Scientist: The target is Toll-like receptor 1 from oysters (Ostreidae), possibly a single domain of it: MQYEPKENYQFDVFLSFSDEDYAWVVNILYNELTKQGIHVSFPDKDFVPGISKADELLRCIDDSRKVVFVITEEFLACGWESYVVQMTVTHAFNTHREGSLIILIKNNIALERMPKDLKYVWWAVQTVNLSDFQNNPDDLWHHVCTMIRSS

The starting minibinder is: NFDHPNLSREEKVRAVRGVVKAREYIYERERQGVPPKEAFEEFVELTKDKYSKDQFDFMRDFLFN

Modelled complex:
């Protein structure tokens, strides 16, 4: 069995981010994507309380067509986020969805600082660096939505 | 270098799936007292007909760097 793409997803994108970035992610990123009609998943909204975080992570990733990693200094400092990256990369490659991975770099962080599982698959991921859109927020959101909608 | 330019995209995809399988094998062998690098070389011998030398080099870098 060479390739069987999943065609129906509950969400267009799952957002993985450090708790320290919650305010920006929910008040800015989530709101902008929702305005564009994108169905967005993230832990505080979609994880069922009382169920293992690992099980809920796998469910939400499987239910999402794309995954966005919001890369910040705080994200890189978090052991849980390293686990999320490994689980997500593993899932993407095992399900033939390696093109589903999107790296949103908030603070111009170098490739060498990325989690190992992202560094070694960098040739497969889509990236956007927010510093490239300093005073062009509408262009940023158009670009991000295009990445999420891409096949 | 993370790029490994001597592998095509399709070869890299298969090698990453190989990493996933290698991690499972290494985990089990480590529980049996075998060091991870030694376990990986067992994996290489068991799967030498499935992957190229360059793909095994990619996996080794991925797993141990």
């Amino acid at each position: 069995m060479q390739y069987e793409p999943k065609e129906n997803y509950q969400f267009d994108v799952f957002l993985s981010f450090s708790d320290e970035d919650y305010a920006w992610v929910v008040n800015i990123l989530y709101n902008e994507l929702t305005k564009q009609g994108i169905h967005v998943s993230f832990p505080d909204k979609d994880f069922v309380p009382g169920i293992s975080k690992a099980d809920e992570l796998l469910r939400c990733i499987d239910d999402s067509r794309k995954v966005v990693f919001v890369i910040t200094e705080e994200f890189l400092a978090c052991g849980w986020e390293s686990y999320v990256v490994q689980m997500t990369v593993t899932h993407a490659f095992n399900t033939h969805r390696e093109g589903s991975l999107i790296i949103l770099i908030k603070n111009n962080i170098a490739l060498e600082r990325m989690p190992k599982d992202l560094k070694y698959v960098w040739w497969a991921v889509q990236t956007v660096n927010l510093s490239d859109f300093q005073n062009n927020p509408d262009d940023l959101w158009h670009h991000v939505c295009t990445m999420i909608r891409s096949s | 270098n993370f790029d490994h330019p001597n592998l095509s995209r399709e070869e890299k995809v298969r090698a990453v799936r190989g990493v996933v399988k290698a991690r499972e094998y290494i985990y089990e062998r480590e529980r049996q007292g075998v060091p991870p690098k030694e376990a990986f070389e067992e994996f290489v011998e068991l799967t030498k007909d499935k992957y190229s030398k360059d793909q095994f080099d990619f996996m080794r870098d991925f797993l141990f760097n």

All structures here, and all verdicts on binding, are computed rather than measured.

The first trial is F2Y+P35S. Binder Phe2, in a loop, rests against the target's Lys119 and Tyr120, while Pro35 has no steady contact. What happens?

Colleague: The modelled interface improves, and this becomes the template. Tyr2 keeps the same partners and Ser35 stays clear of the target, so the contacts don't explain the gain.

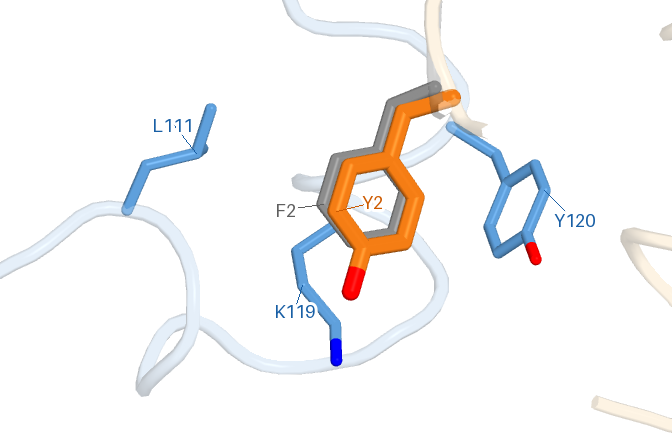
F2Y near target Leu111, Lys119 and Tyr120, with the old side chain gray, the new orange and target residues blue. In every panel, a dashed line is a polar contact in that particular model; some don't hold up in repeat predictions, and the text doesn't count them.

Scientist: Next is R17A+F62E. Arg17, in helix 1, hydrogen-bonds to target His96 and the Phe93 backbone, and pairs with Glu98. Phe62, in helix 3, lies against target Asp117 and Tyr120.

Colleague: It is far inferior by the score, with no reliable placement of the binder. Alanine cannot supply arginine's polar bonds, and glutamate may repel Asp117.

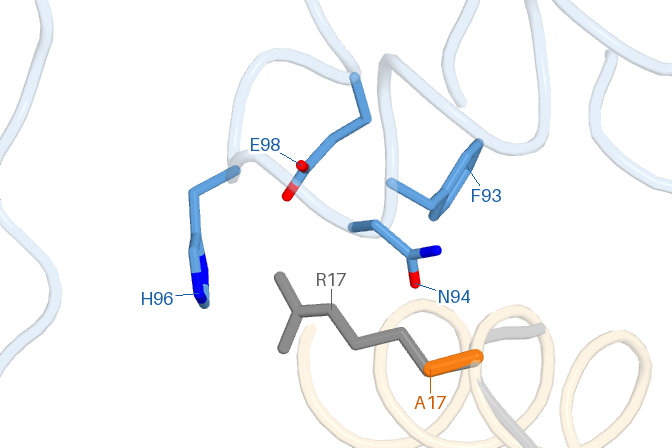
R17A, overlaid on the earlier pose, near target Phe93, His96 and Glu98.

Scientist: And F62V+N65F? Phe62 also makes a backbone hydrogen bond to target Lys116; the terminal Asn65 grazes Lys116 and Tyr120.

Colleague: That is expected to hurt. Val62 keeps the bond and Tyr120 but loses Asp117, Phe65 only brushes Lys116, and binder Leu63 loses its backbone bond to Lys116. Valine may be too short here.

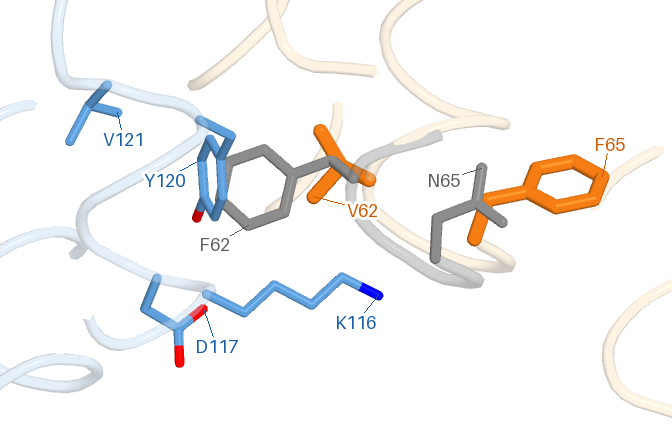
F62V+N65F near target Lys116, Asp117 and Tyr120.

Scientist: What about R23W+F58N? Arg23 touches target Gln86 and forms a salt bridge with Asp117; Phe58 skims target Tyr120 and Trp123.

Colleague: The modelled interface deteriorates sharply. Trp23 retains Gln86 without the bridge, and Asn58 has no steady contact. Contacts shift elsewhere too: binder Glu24 gains a bond to target Asn94, while Arg9 and Leu63 lose theirs. The lost charge pair may contribute.

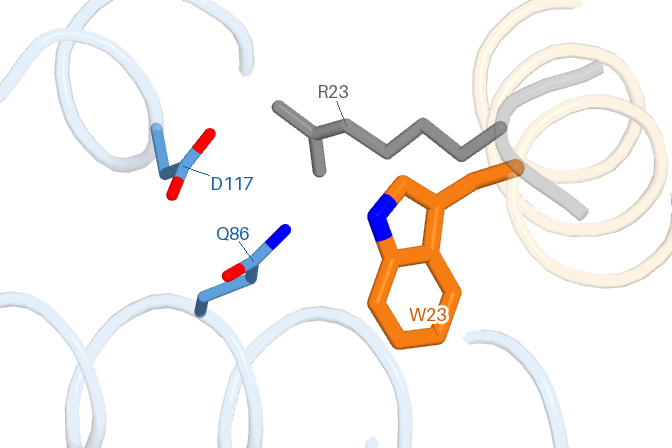
R23W near target Gln86 and Asp117.

Scientist: Then R9T+K12Y. Both old residues lean on target Trp123, and Arg9 hydrogen-bonds to its backbone.

Colleague: This is expected to hurt badly, and the binder's position becomes uncertain. Long, positive side chains suit a tryptophan ring, which perhaps neither replacement covers as well.

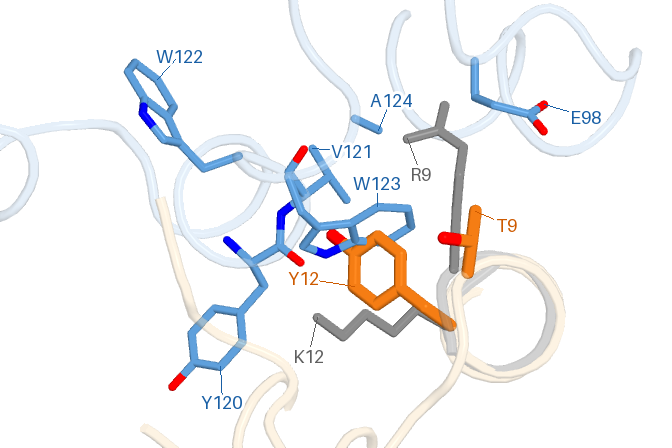
R9T+K12Y, overlaid on the earlier pose, around target Trp123.

Scientist: How does V20A+F62M fare? Val20 sits against target Thr90, and Phe62 against Asp117 and Tyr120.

Colleague: It is superior by the score and becomes the template. Ala20 just brushes target Thr90 and Asn94. Met62 holds both partners, though the backbone bond to Lys116 is absent in this model. Less bulk at 20 or flexibility at 62 might let the helices settle better.

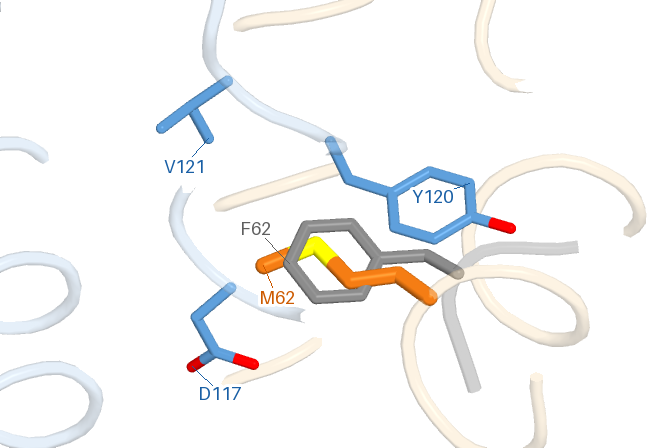
F62M near target Asp117, Tyr120 and Val121.

Scientist: Now R9Q+D61Y. Arg9 bonds to the target's Trp123 backbone, and Asp61 touches its Tyr120.

Colleague: The score falls steeply, and no dependable pose emerges. Glutamine removes the positive charge beside the ring, and tyrosine may crowd Tyr120; either could be responsible.

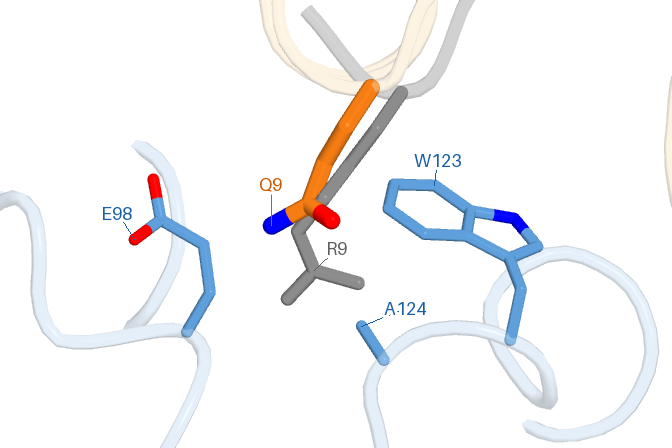
R9Q near target Glu98, Trp123 and Ala124.

Scientist: And V16I+A20V? Val16 nestles against target Phe93 and Val121, while Ala20 grazes Thr90 and Asn94.

Colleague: The modelled interface deteriorates greatly. Ile16 adds target Trp123 and Val20 regains Thr90, but binder Arg9 loses its backbone bond to Trp123. Extra bulk may push helix 1 out of place, so more contact need not mean a better fit.

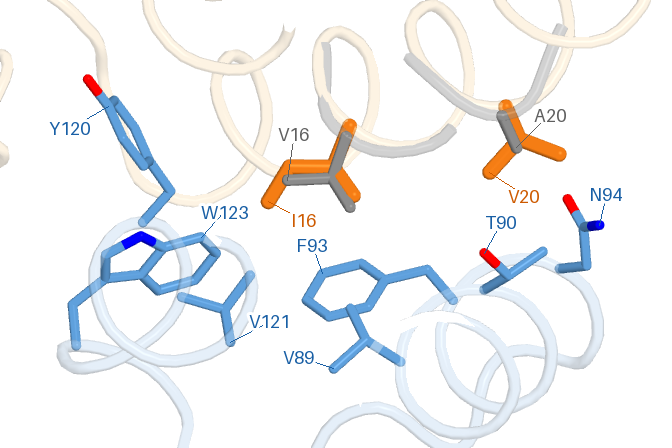
V16I+A20V near target Thr90, Phe93, Val121 and Trp123.

Scientist: What of R9F+R17W? These arginines engage target Trp123 and the Phe93–His96 patch, respectively.

Colleague: It scores as far inferior, with no trustworthy docking. Aromatic rings probably cannot reproduce the arginines' charge and flexible hydrogen-bonding reach.

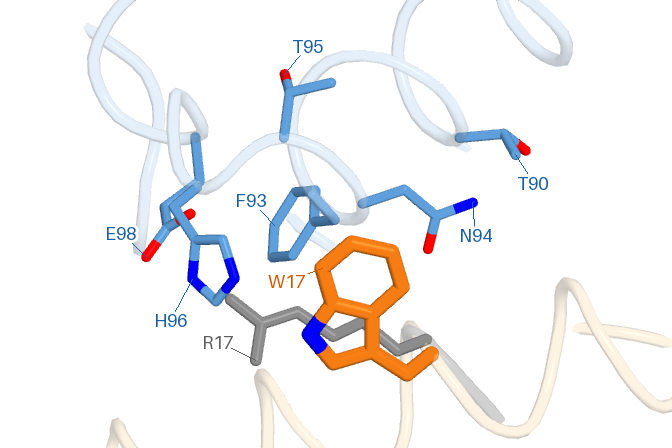
R17W, overlaid on the earlier pose, near target Phe93, His96 and Glu98.

Scientist: Next, A20S+N65D. Ala20 lightly touches target Thr90 and Asn94, and Asn65 does likewise with Lys116 and Tyr120.

Colleague: This is expected to help, and it is the new template. Ser20 keeps the light touch, while Asp65 settles against Tyr120 and hydrogen-bonds to it. Carboxylates are good acceptors, so that bond is a plausible reason, though neither mutation is tested alone.

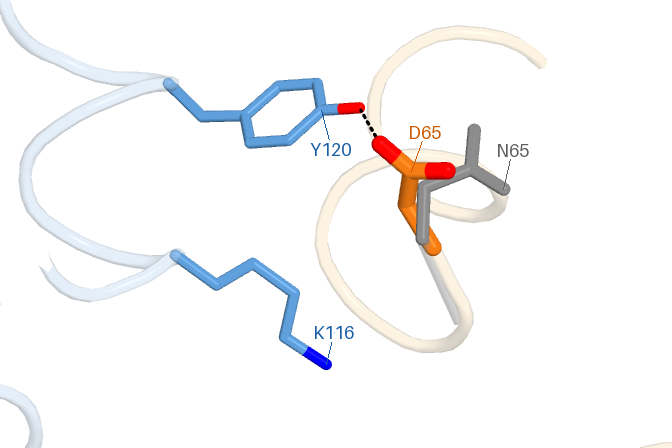
N65D near target Lys116 and Tyr120.

Scientist: And N1G+R23L? Asn1 grazes target Tyr120; Arg23 touches Gln86 and pairs with Asp117.

Colleague: The result is inferior by the score. Gly1 has no steady contact, and Leu23 keeps only Gln86. Like tryptophan, leucine cannot form the salt bridge, which suggests the charge matters.

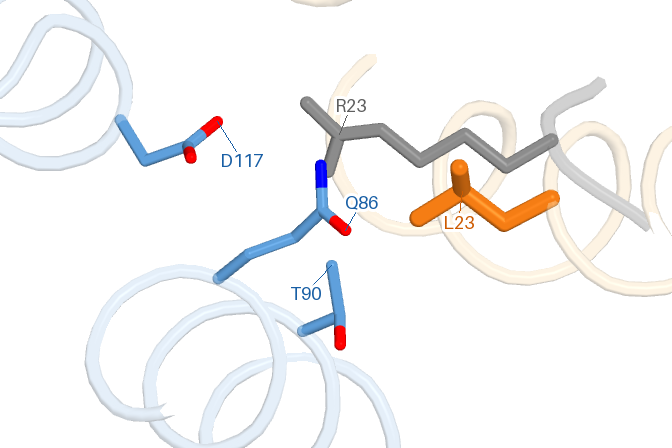
R23L near target Gln86, Thr90 and Asp117.

Scientist: Then L63F+F64L. Leu63 makes a backbone hydrogen bond to target Lys116, which Phe64 merely skims.

Colleague: The modelled interface deteriorates markedly. Both new residues only brush Lys116, and the bond is gone. Since it involves the backbone, the swap may act by shifting the end of helix 3.

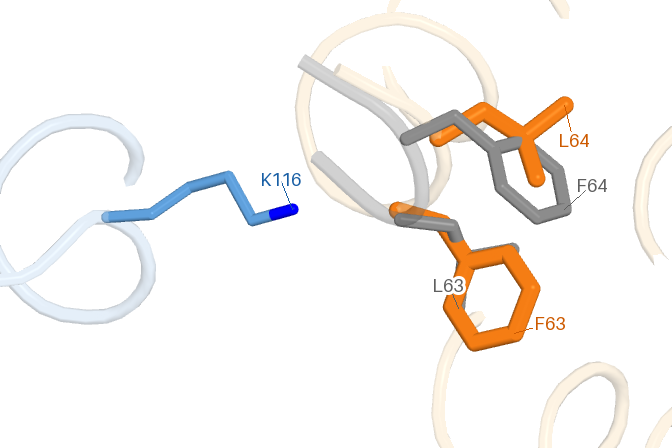
L63F+F64L near target Lys116.

Scientist: What about M62L+L63R? In the template both old residues make backbone bonds to target Lys116, and Met62 lies against Asp117 and Tyr120.

Colleague: That is expected to hurt a great deal. Leu62 touches Lys116 and Tyr120 but loses Asp117 and its bond; Arg63 keeps its own. Branched leucine may fit poorly, or arginine may sit uneasily near a lysine.

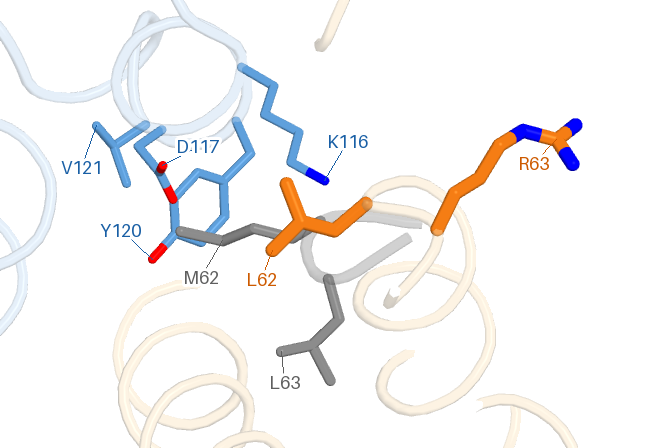
M62L+L63R near target Lys116, Asp117 and Tyr120.

Scientist: Now R17L+F58L. Arg17 bonds to target His96 and the Phe93 backbone, and Phe58 rests on Tyr120.

Colleague: By the score it is inferior. Leu58 still meets Tyr120, and Leu17 touches Phe93 and Asn94 without hydrogen bonds. Binder Tyr2 also gains target Leu111 and Glu112 but loses a bond to Lys119. Nonpolar contact apparently doesn't replace the polar links.

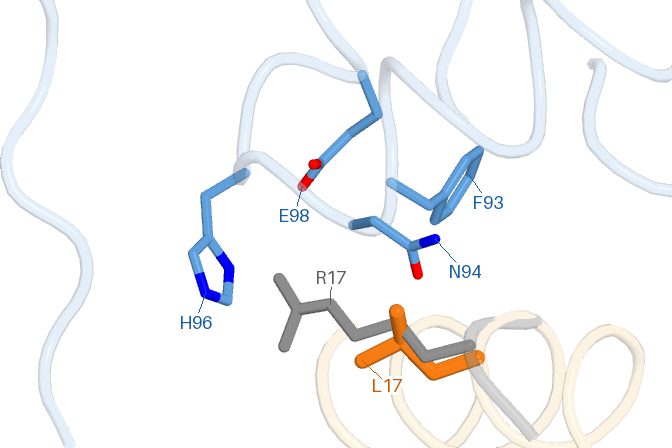
R17L near target Phe93, Asn94 and His96.

Scientist: And N1L+R17S? Asn1 skims target Tyr120, while Arg17 holds Phe93 and His96.

Colleague: The modelled interface deteriorates. Leu1 finds target Leu111, and Ser17 hydrogen-bonds to Asn94, but serine seems too short to reach arginine's partners.

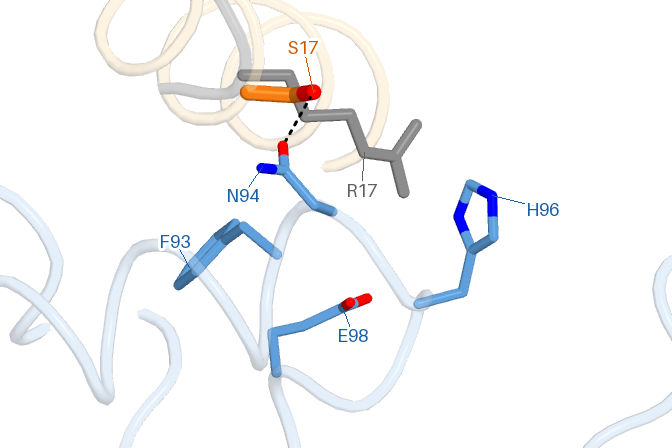
R17S near target Phe93, Asn94 and His96.

Scientist: How about R17H+M62K? Arg17 engages that same patch, and Met62 contacts target Lys116, Asp117 and Tyr120.

Colleague: It is much inferior by the score, and the binding mode is unresolved. Histidine lacks arginine's reach, and lysine brings charge close to Lys116; their effects can't be separated.

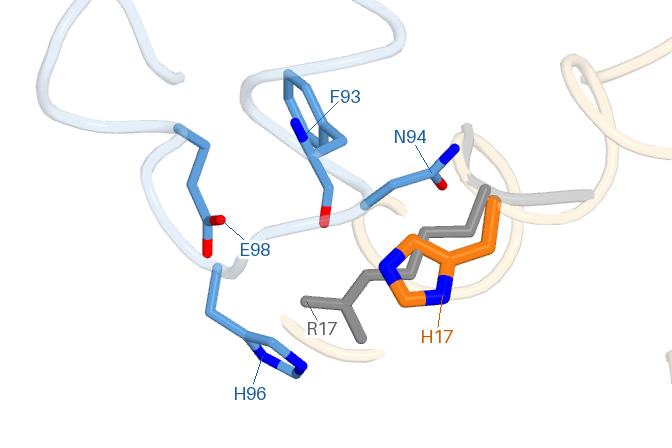
R17H, overlaid on the earlier pose, near target Phe93, His96 and Glu98.

Scientist: And Y2F+R9K? Tyr2 touches target Lys119 and Tyr120, hydrogen-bonding to the former, and Arg9 bonds to the Trp123 backbone.

Colleague: The score is essentially unchanged, so the template stays. Phe2 keeps both partners and adds target Leu111, and Lys9 still lies on Trp123, but both hydrogen bonds vanish. An aromatic ring at 2 and a long, positive side chain at 9 may matter more than those bonds.

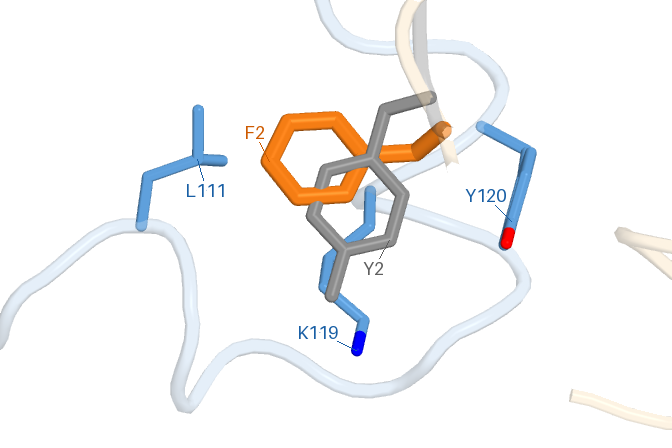
Y2F near target Leu111, Lys119 and Tyr120.

Scientist: Which design is best overall?

Colleague: The one carrying F2Y+P35S+V20S+F62M+N65D. It is far superior to the start by the score, with a confidently predicted interface: NYDHPNLSREEKVRAVRGVSKAREYIYERERQGVSPKEAFEEFVELTKDKYSKDQFDFMRDMLFD

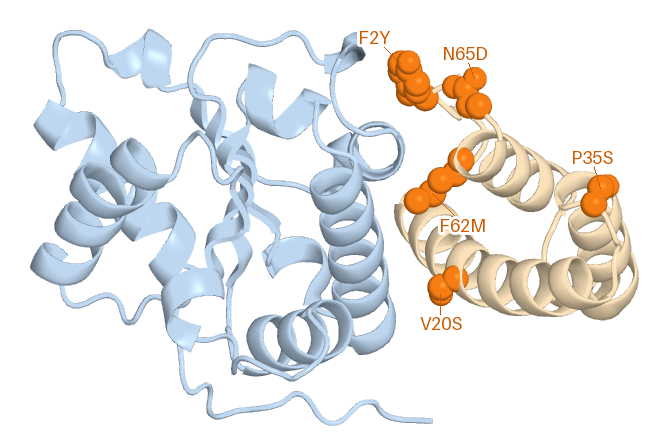
The final complex, with the target pale blue, the binder pale orange and side chains that differ from the start as orange spheres.

Scientist: So what does this target want from a binder?

Colleague: On binder helix 1, the predictions favor arginine or lysine at 9, alongside Lys12, against target Trp123. Compact Val13 and Val16 cover target Phe93. Arg17 reaches His96 and the Phe93 backbone, Arg23 pairs with Asp117, and a small residue suits position 20.

Around target Tyr120, they favor a ring at binder position 2, with Phe58, Asp61, Met62 and a hydrogen-bonding Asp65, while the backbone at 62 and 63 holds target Lys116.

They disfavor replacing Arg17 or Arg23, losing the positive charge at 9, enlarging 16 and 20 together, putting charged or short branched residues at 62, and disturbing Leu63. Every trial pairs mutations, so these preferences for individual positions remain inferences.